A helical minibinder against pyrimidine/purine nucleoside phosphorylase

The target is a bacterial pyrimidine/purine nucleoside phosphorylase. The site is a face of beta strands, rich in nonpolar side chains and bordered by loops and polar residues.

Target sequence: MIAVNQYFEGKVKSMSFENSQGQVTSGVMDVGEYTFSTTKNELMQVICGELSVKLAGQDSYSSYPSGTEFTVAANAEFEVSVKQQTAYLCFYR

Starting binder sequence: SSSSSEIAAQLKQVKEGKELVKILRKLLEREKRRRRESAGSGSSEEKERKAERILKTFEEILDQAEEKLNEEEAAVRAAAAAASSS

Structure prediction before any mutation:
Amino acid sequence: MIAVNQYFEGKVKSMSFENSQGQVTSGVMDVGEYTFSTTKNELMQVICGELSVKLAGQDSYSSYPSGTEFTVAANAEFEVSVKQQTAYLCFYR
Amino acid sequence: SSSSSEIAAQLKQVKEGKELVKILRKLLEREKRRRRESAGSGSSEEKERKAERILKTFEEILDQAEEKLNEEEAAVRAAAAAASSS
């Protein structure tokens, strides 16, 4: 089962499938600033580009260029600033 | 067991997903070239291979979904034709 979604007026597009280990999403974020919320723990991996991310409880953004990853706790909000089109993977746990 | 309008909506999603895969593959290939040129580091190769496997999985699922939806559409049309011919 594949789900294809758009968010933020088409600036974020993603697709997801589920397997025995959980949901996997891949997508692209255009230039912009976004706030996301979570219900599960998420592992975000940056494939191409760079995400500047401010996690819940932090005072500042951290940079995650391609080849890096970060985690977000369940039931949290995080802010993302994107200055170039960025491709990513997201794994849910 | 989907209606014609549901089948059409799902086929549209499949096509949108295929276009997204094309964009993601293009970006991944550019990143692979950039990384090999700049460092030759092996530490990111595993993540690149993982990304390639995930994109291949999406591609296979989308192809299979399209085939199945096309078969379902054909079966619906065939059933309708059979019903009208009796």

Nothing here is measured experimentally; structures and binding effects alike are computational predictions. Each variant makes one substitution in the incumbent, the best binder so far, and is compared with it.

The first variant is F58Y. Phe58, on the binder's second helix, lies against target Ile2, Met15, Ser16, Phe17 and Ser26. Here is what the substitution does: it sharply lowers predicted affinity. No reliable bound arrangement emerges, perhaps because this largely nonpolar patch buries the added hydroxyl without offering a partner.

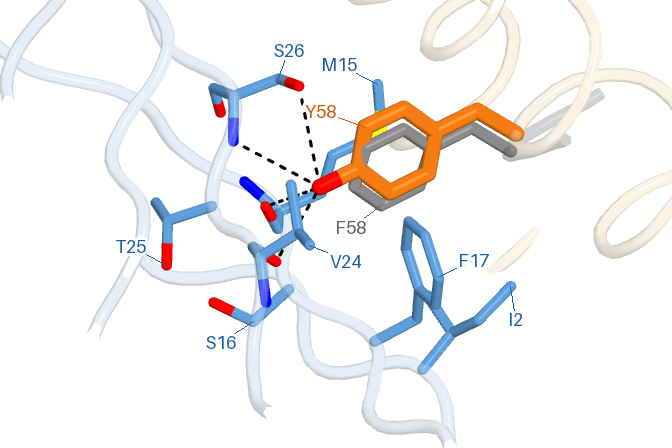
F58Y, with the old side chain gray, the new one orange and target residues, including Ile2, Met15 and Phe17, blue. The close-ups each come from a single predicted structure, whose polar contacts are dashed; a bond that most other predictions lack is treated as absent in the text.

L27Q changes a first-helix leucine that rests on target Cys48 and Ala87. It greatly weakens predicted binding. The binder cannot be placed with confidence, and a likely cause is the cost of stripping water from an amide.

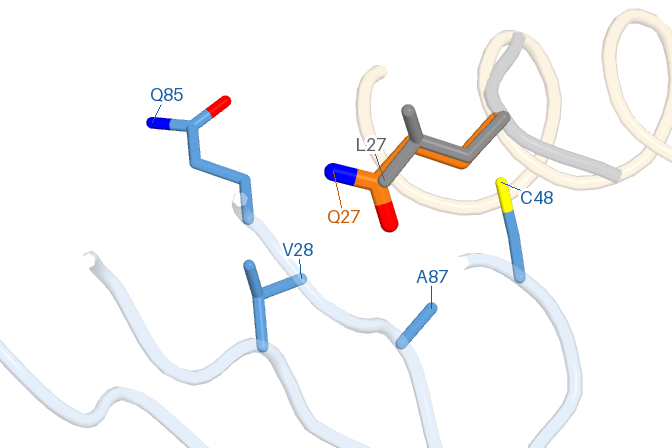
L27Q laid onto the earlier pose, beside target Val28, Cys48, Gln85 and Ala87.

F58V returns to the ring lying among target Ile2, Met15 and Phe17. With this variant, computed affinity falls below the incumbent's. Valine keeps those neighbors but misses target Ser16 and Ser26, while binder Thr57 and Ile61 leave target Phe17. It seems to have suitable chemistry but too little bulk.

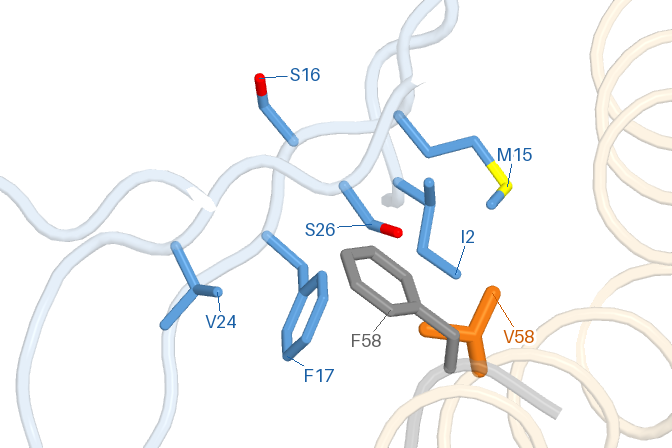
F58V among target Ile2, Met15, Ser16, Phe17 and Ser26.

R34D replaces a first-helix arginine hydrogen-bonded to target Ser66. The prediction is weaker binding. Aspartate makes no lasting contact; its shorter reach or its reversed charge may be responsible.

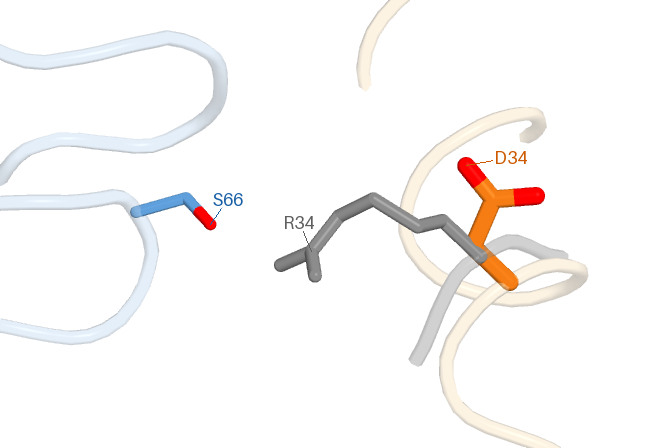
R34D beside target Ser66.

K50A trims a second-helix lysine that leans on target Phe91. It is about neutral for predicted binding, and the incumbent stays. Alanine has no stable partner, suggesting that the lost contact contributes little.

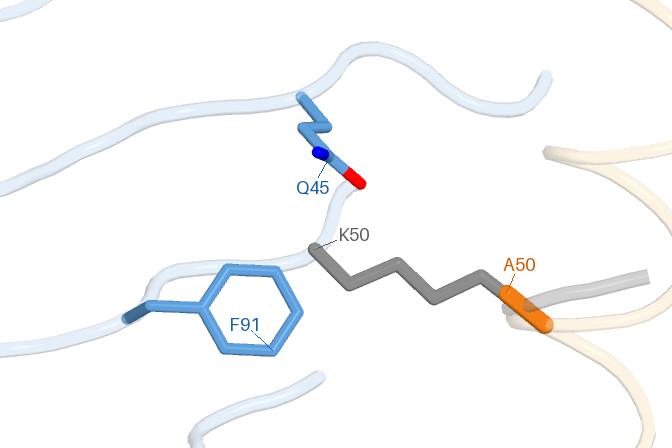
K50A with target Gln45 and Phe91.

E31F alters a first-helix glutamate that touches target Cys48 and Ser66 and hydrogen-bonds to the serine. Its effect is to lower modelled affinity. Phenylalanine meets both residues but cannot make that bond, and binder Arg34 also releases the serine. Packing apparently does not replace polar pairing here.

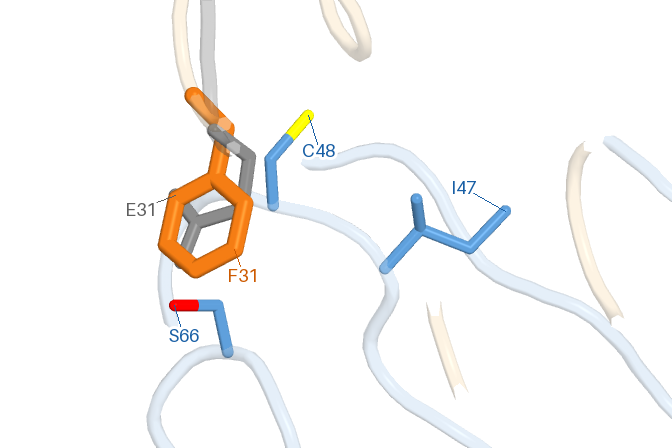
E31F with target Ile47, Cys48 and Ser66.

L27P puts proline where leucine meets target Cys48 and Ala87. It weakens predicted binding severely, leaving no dependable pose. Proline lacks the backbone NH used in helical hydrogen bonding, so it probably distorts the helix as well as removing packing.

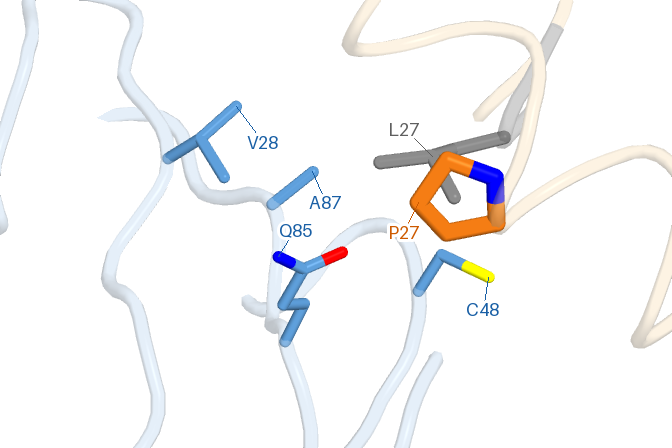
L27P with target Val28, Cys48, Gln85 and Ala87.

K12Q changes a first-helix lysine with no persistent target contact. This variant's computed affinity roughly matches the incumbent's, and it is not retained. Glutamine is equally unengaged, so the charge appears dispensable.

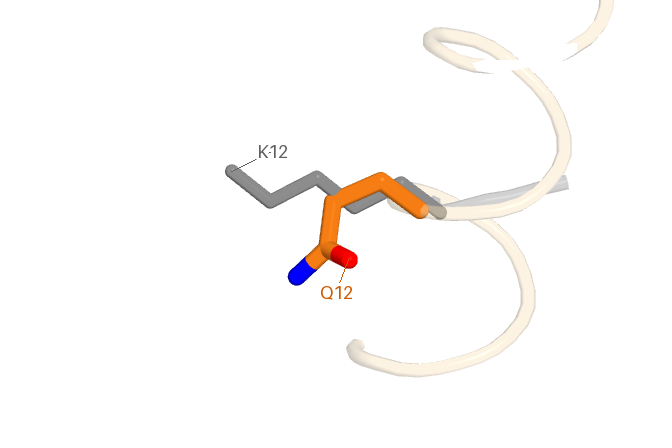
K12Q, with no target residue near enough to draw.

I23V shortens a first-helix isoleucine that only grazes target Val28. The prediction is essentially unchanged binding, and the starting design remains the incumbent. Valine brushes the same residue, consistent with a peripheral position.

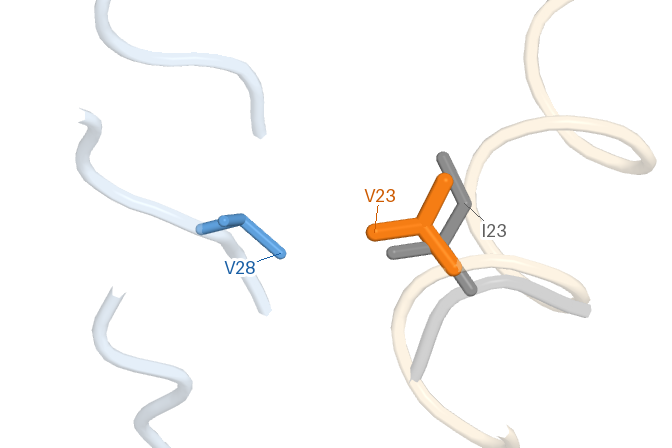
I23V beside target Val28.

E16D shortens a first-helix glutamate in marginal contact with target Val4. It is strongly favorable for predicted binding, and the variant becomes the incumbent. Aspartate still only skims that valine, but the binder shifts. Its Ser4 and Leu11 form backbone hydrogen bonds with target Gln85 and Lys13, respectively, and Leu11 also lies against the lysine. Binder Gln13 and Arg34 lose their hydrogen bonds to the target. The contacts of Asp16 itself do not explain the gain, which may come from the new seating.

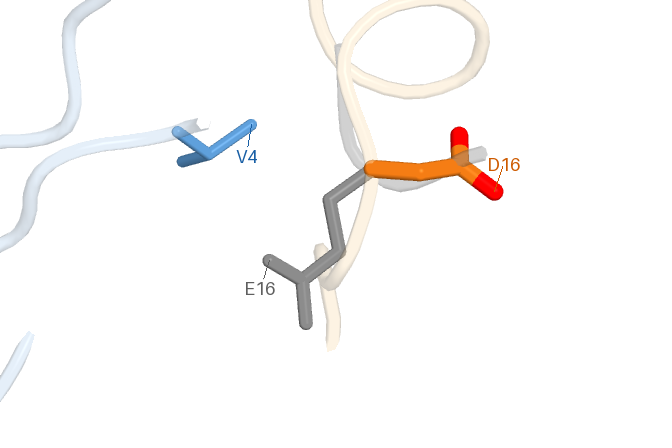
E16D beside target Val4.

L27S, made with E16D in place, replaces a leucine now touching target Val28, Cys48 and Ala87. What it does is lower predicted affinity steeply. Serine reaches only the cysteine, the pose moves, and the contacts of binder Ser4 and Leu11 disappear. Serine is probably too small and polar for this patch.

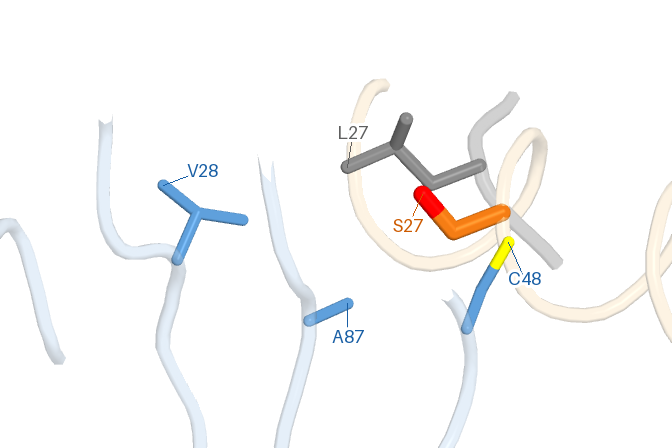
L27S with target Val28, Cys48 and Ala87.

I61Y changes a second-helix isoleucine seated on target Phe17, Val24 and Leu89. It greatly weakens modelled binding. In an altered pose, tyrosine meets target Ile2 and Phe17, and binder Ser4 and Leu11 disengage. The large, hydroxyl-tipped ring may not fit where isoleucine does.

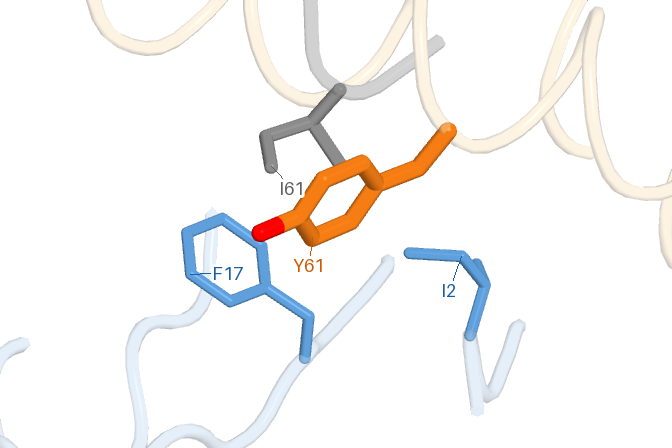
I61Y with target Ile2 and Phe17, the old binder laid onto the new pose.

L24N replaces a first-helix leucine lying over target Gly27 and Val28. For this variant, computed affinity drops far below the incumbent's, and no trustworthy pose results. Glycine leaves room on a strand for a partner's side chain, and a polar amide probably fills it poorly.

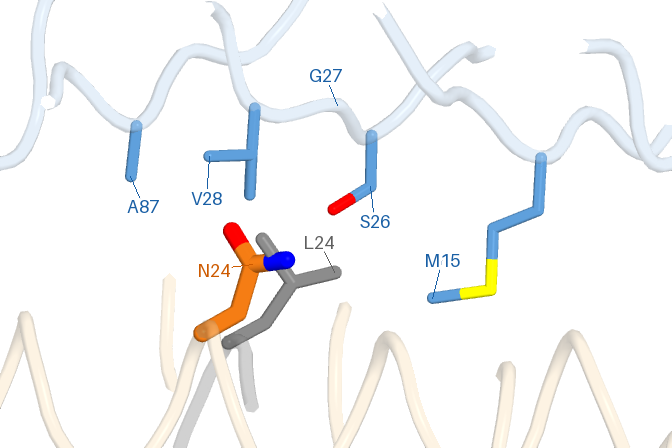
L24N with target Met15, Ser26, Gly27, Val28 and Ala87.

E72D shortens a second-helix glutamate that touches target Met1 and Ile2 and hydrogen-bonds to the latter's backbone. The prediction is little change in binding, so the incumbent stands. Aspartate loses packing against the isoleucine but keeps the bond and the methionine contact, which seems sufficient.

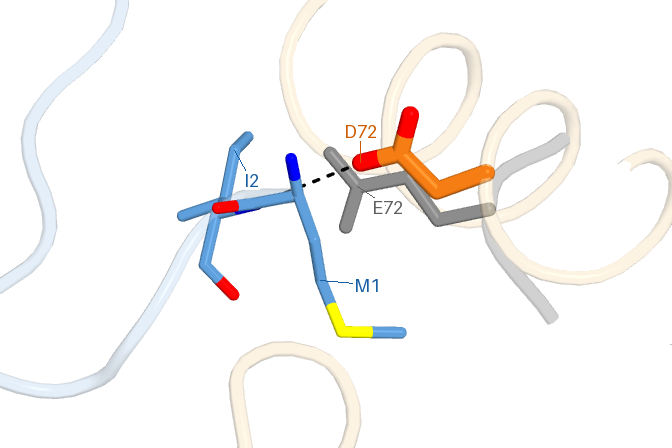
E72D with target Met1 and Ile2.

A65S adds a hydroxyl to a second-helix alanine set against target Met15 and Phe17. It is unfavorable for predicted binding. Serine holds no steady contact, and the binder moves, releasing its Ser4 and Leu11. The hydroxyl plausibly prefers water to these nonpolar neighbors.

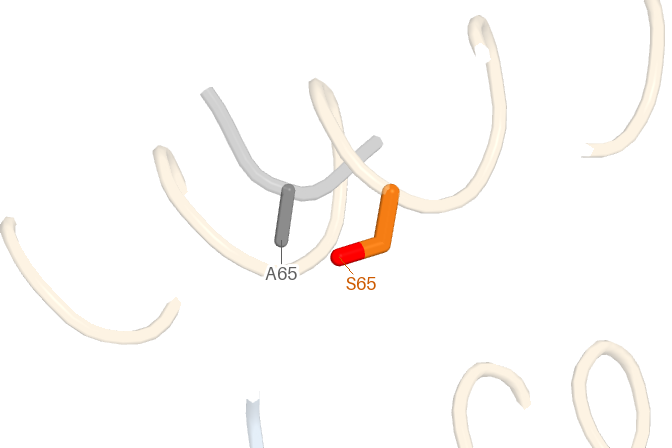
A65S, the old binder laid onto the new pose, with no target residue near enough to draw.

L27V substitutes valine for the leucine on target Val28, Cys48 and Ala87. The effect is much lower predicted affinity. The pose shifts, valine misses target Val28, and binder Ser4 and Leu11 detach. Nonpolar character alone appears insufficient; leucine's reach and greater preference for helices may both matter.

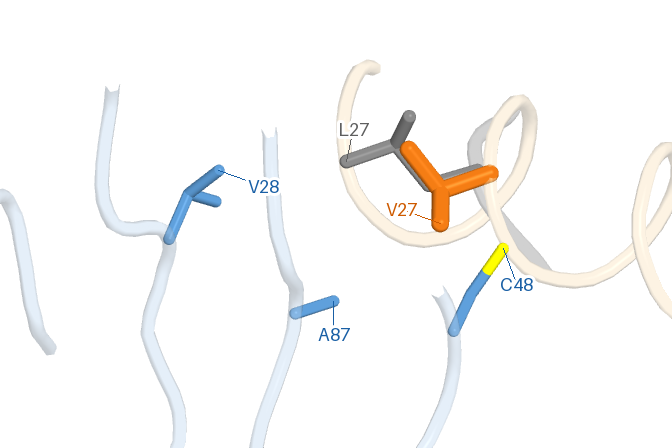
L27V with target Val28, Cys48 and Ala87.

E72Y replaces the glutamate that touches target Met1 and bonds to the target's Ile2 backbone. It strengthens predicted binding and joins E16D in the incumbent. Tyrosine keeps only the methionine contact, while binder Leu24, Leu27 and Leu55 gain packing against target Ser26, Gln85 and Ile47, respectively. An aromatic ring may suit methionine, though the gain could lie in these distant adjustments. The contacts of binder Ser4 and Leu11 vanish here too, so their loss alone cannot explain the earlier setbacks.

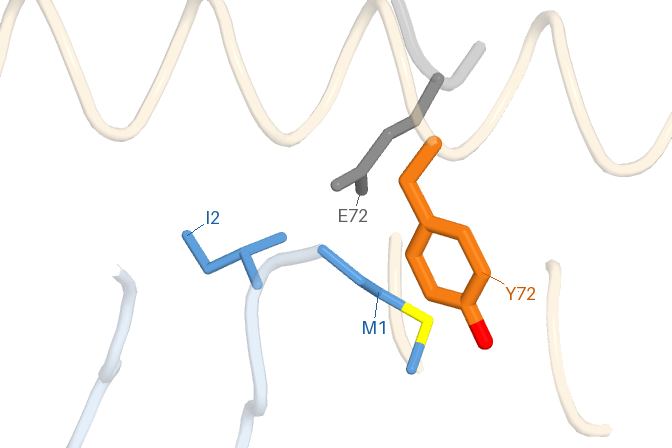
E72Y with target Met1 and Ile2.

K47I changes a second-helix lysine that has no stable target contact in the incumbent. This variant's computed affinity is far lower. Isoleucine settles against target Gln45, Gly67 and Thr68 in a shifted pose, while binder Arg35 loses its hydrogen bonds to target Ser66 and binder Lys50 its packing against target Glu69. The new contact may draw the binder out of a better arrangement.

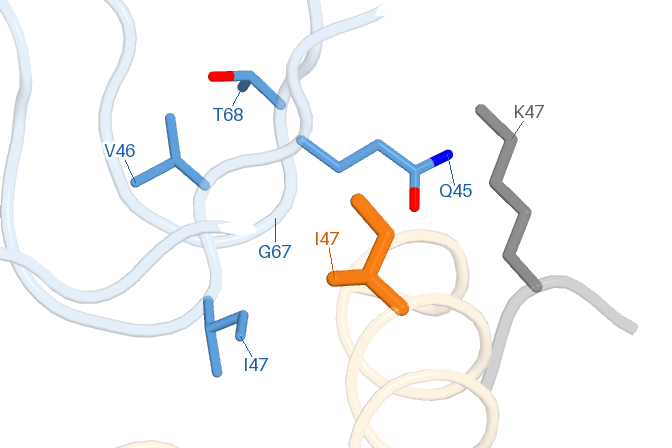
K47I with target Gln45, Gly67 and Thr68, the old binder laid onto the new pose.

The best design overall is E16D+E72Y, with a confidently modelled interface and far better predicted binding than the start.

Final binder sequence: SSSSSEIAAQLKQVKDGKELVKILRKLLEREKRRRRESAGSGSSEEKERKAERILKTFEEILDQAEEKLNEYEAAVRAAAAAASSS

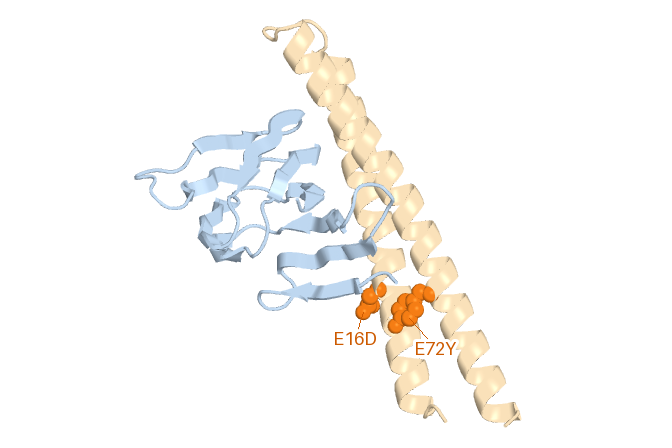
The final complex, with the target pale blue, the binder pale orange and the E16D+E72Y side chains as orange spheres.

For this target, the predictions favor closely fitted nonpolar side chains across the strands. In the final pose, binder Leu24 covers target Ser26 and Gly27, and binder Leu27 meets target Cys48 and Gln85. On the second helix, Ile61 lies on target Phe17, Val24 and Leu89, and Ala65 on target Met15 and Phe17. Binder Phe58, preferred to tyrosine or valine in the starting pose, ends up on target Ile47 and Leu89.

At the margins, the favored design pairs binder Glu31 and Arg35 with target Ser66. Binder Lys50 forms a salt bridge with target Glu69, although alanine serves about as well in the starting pose. The predicted gains come from aspartate at binder position 16, apparently acting indirectly, and tyrosine at 72, beside target Met1. Binder positions 12 and 23 tolerate the mild changes tried. The predictions argue against polar groups at 24, 27, 58 and 65, smaller side chains at 27 and 58, proline at 27, tyrosine at 61, aspartate at 34, and nonpolar replacements at 31 and 47.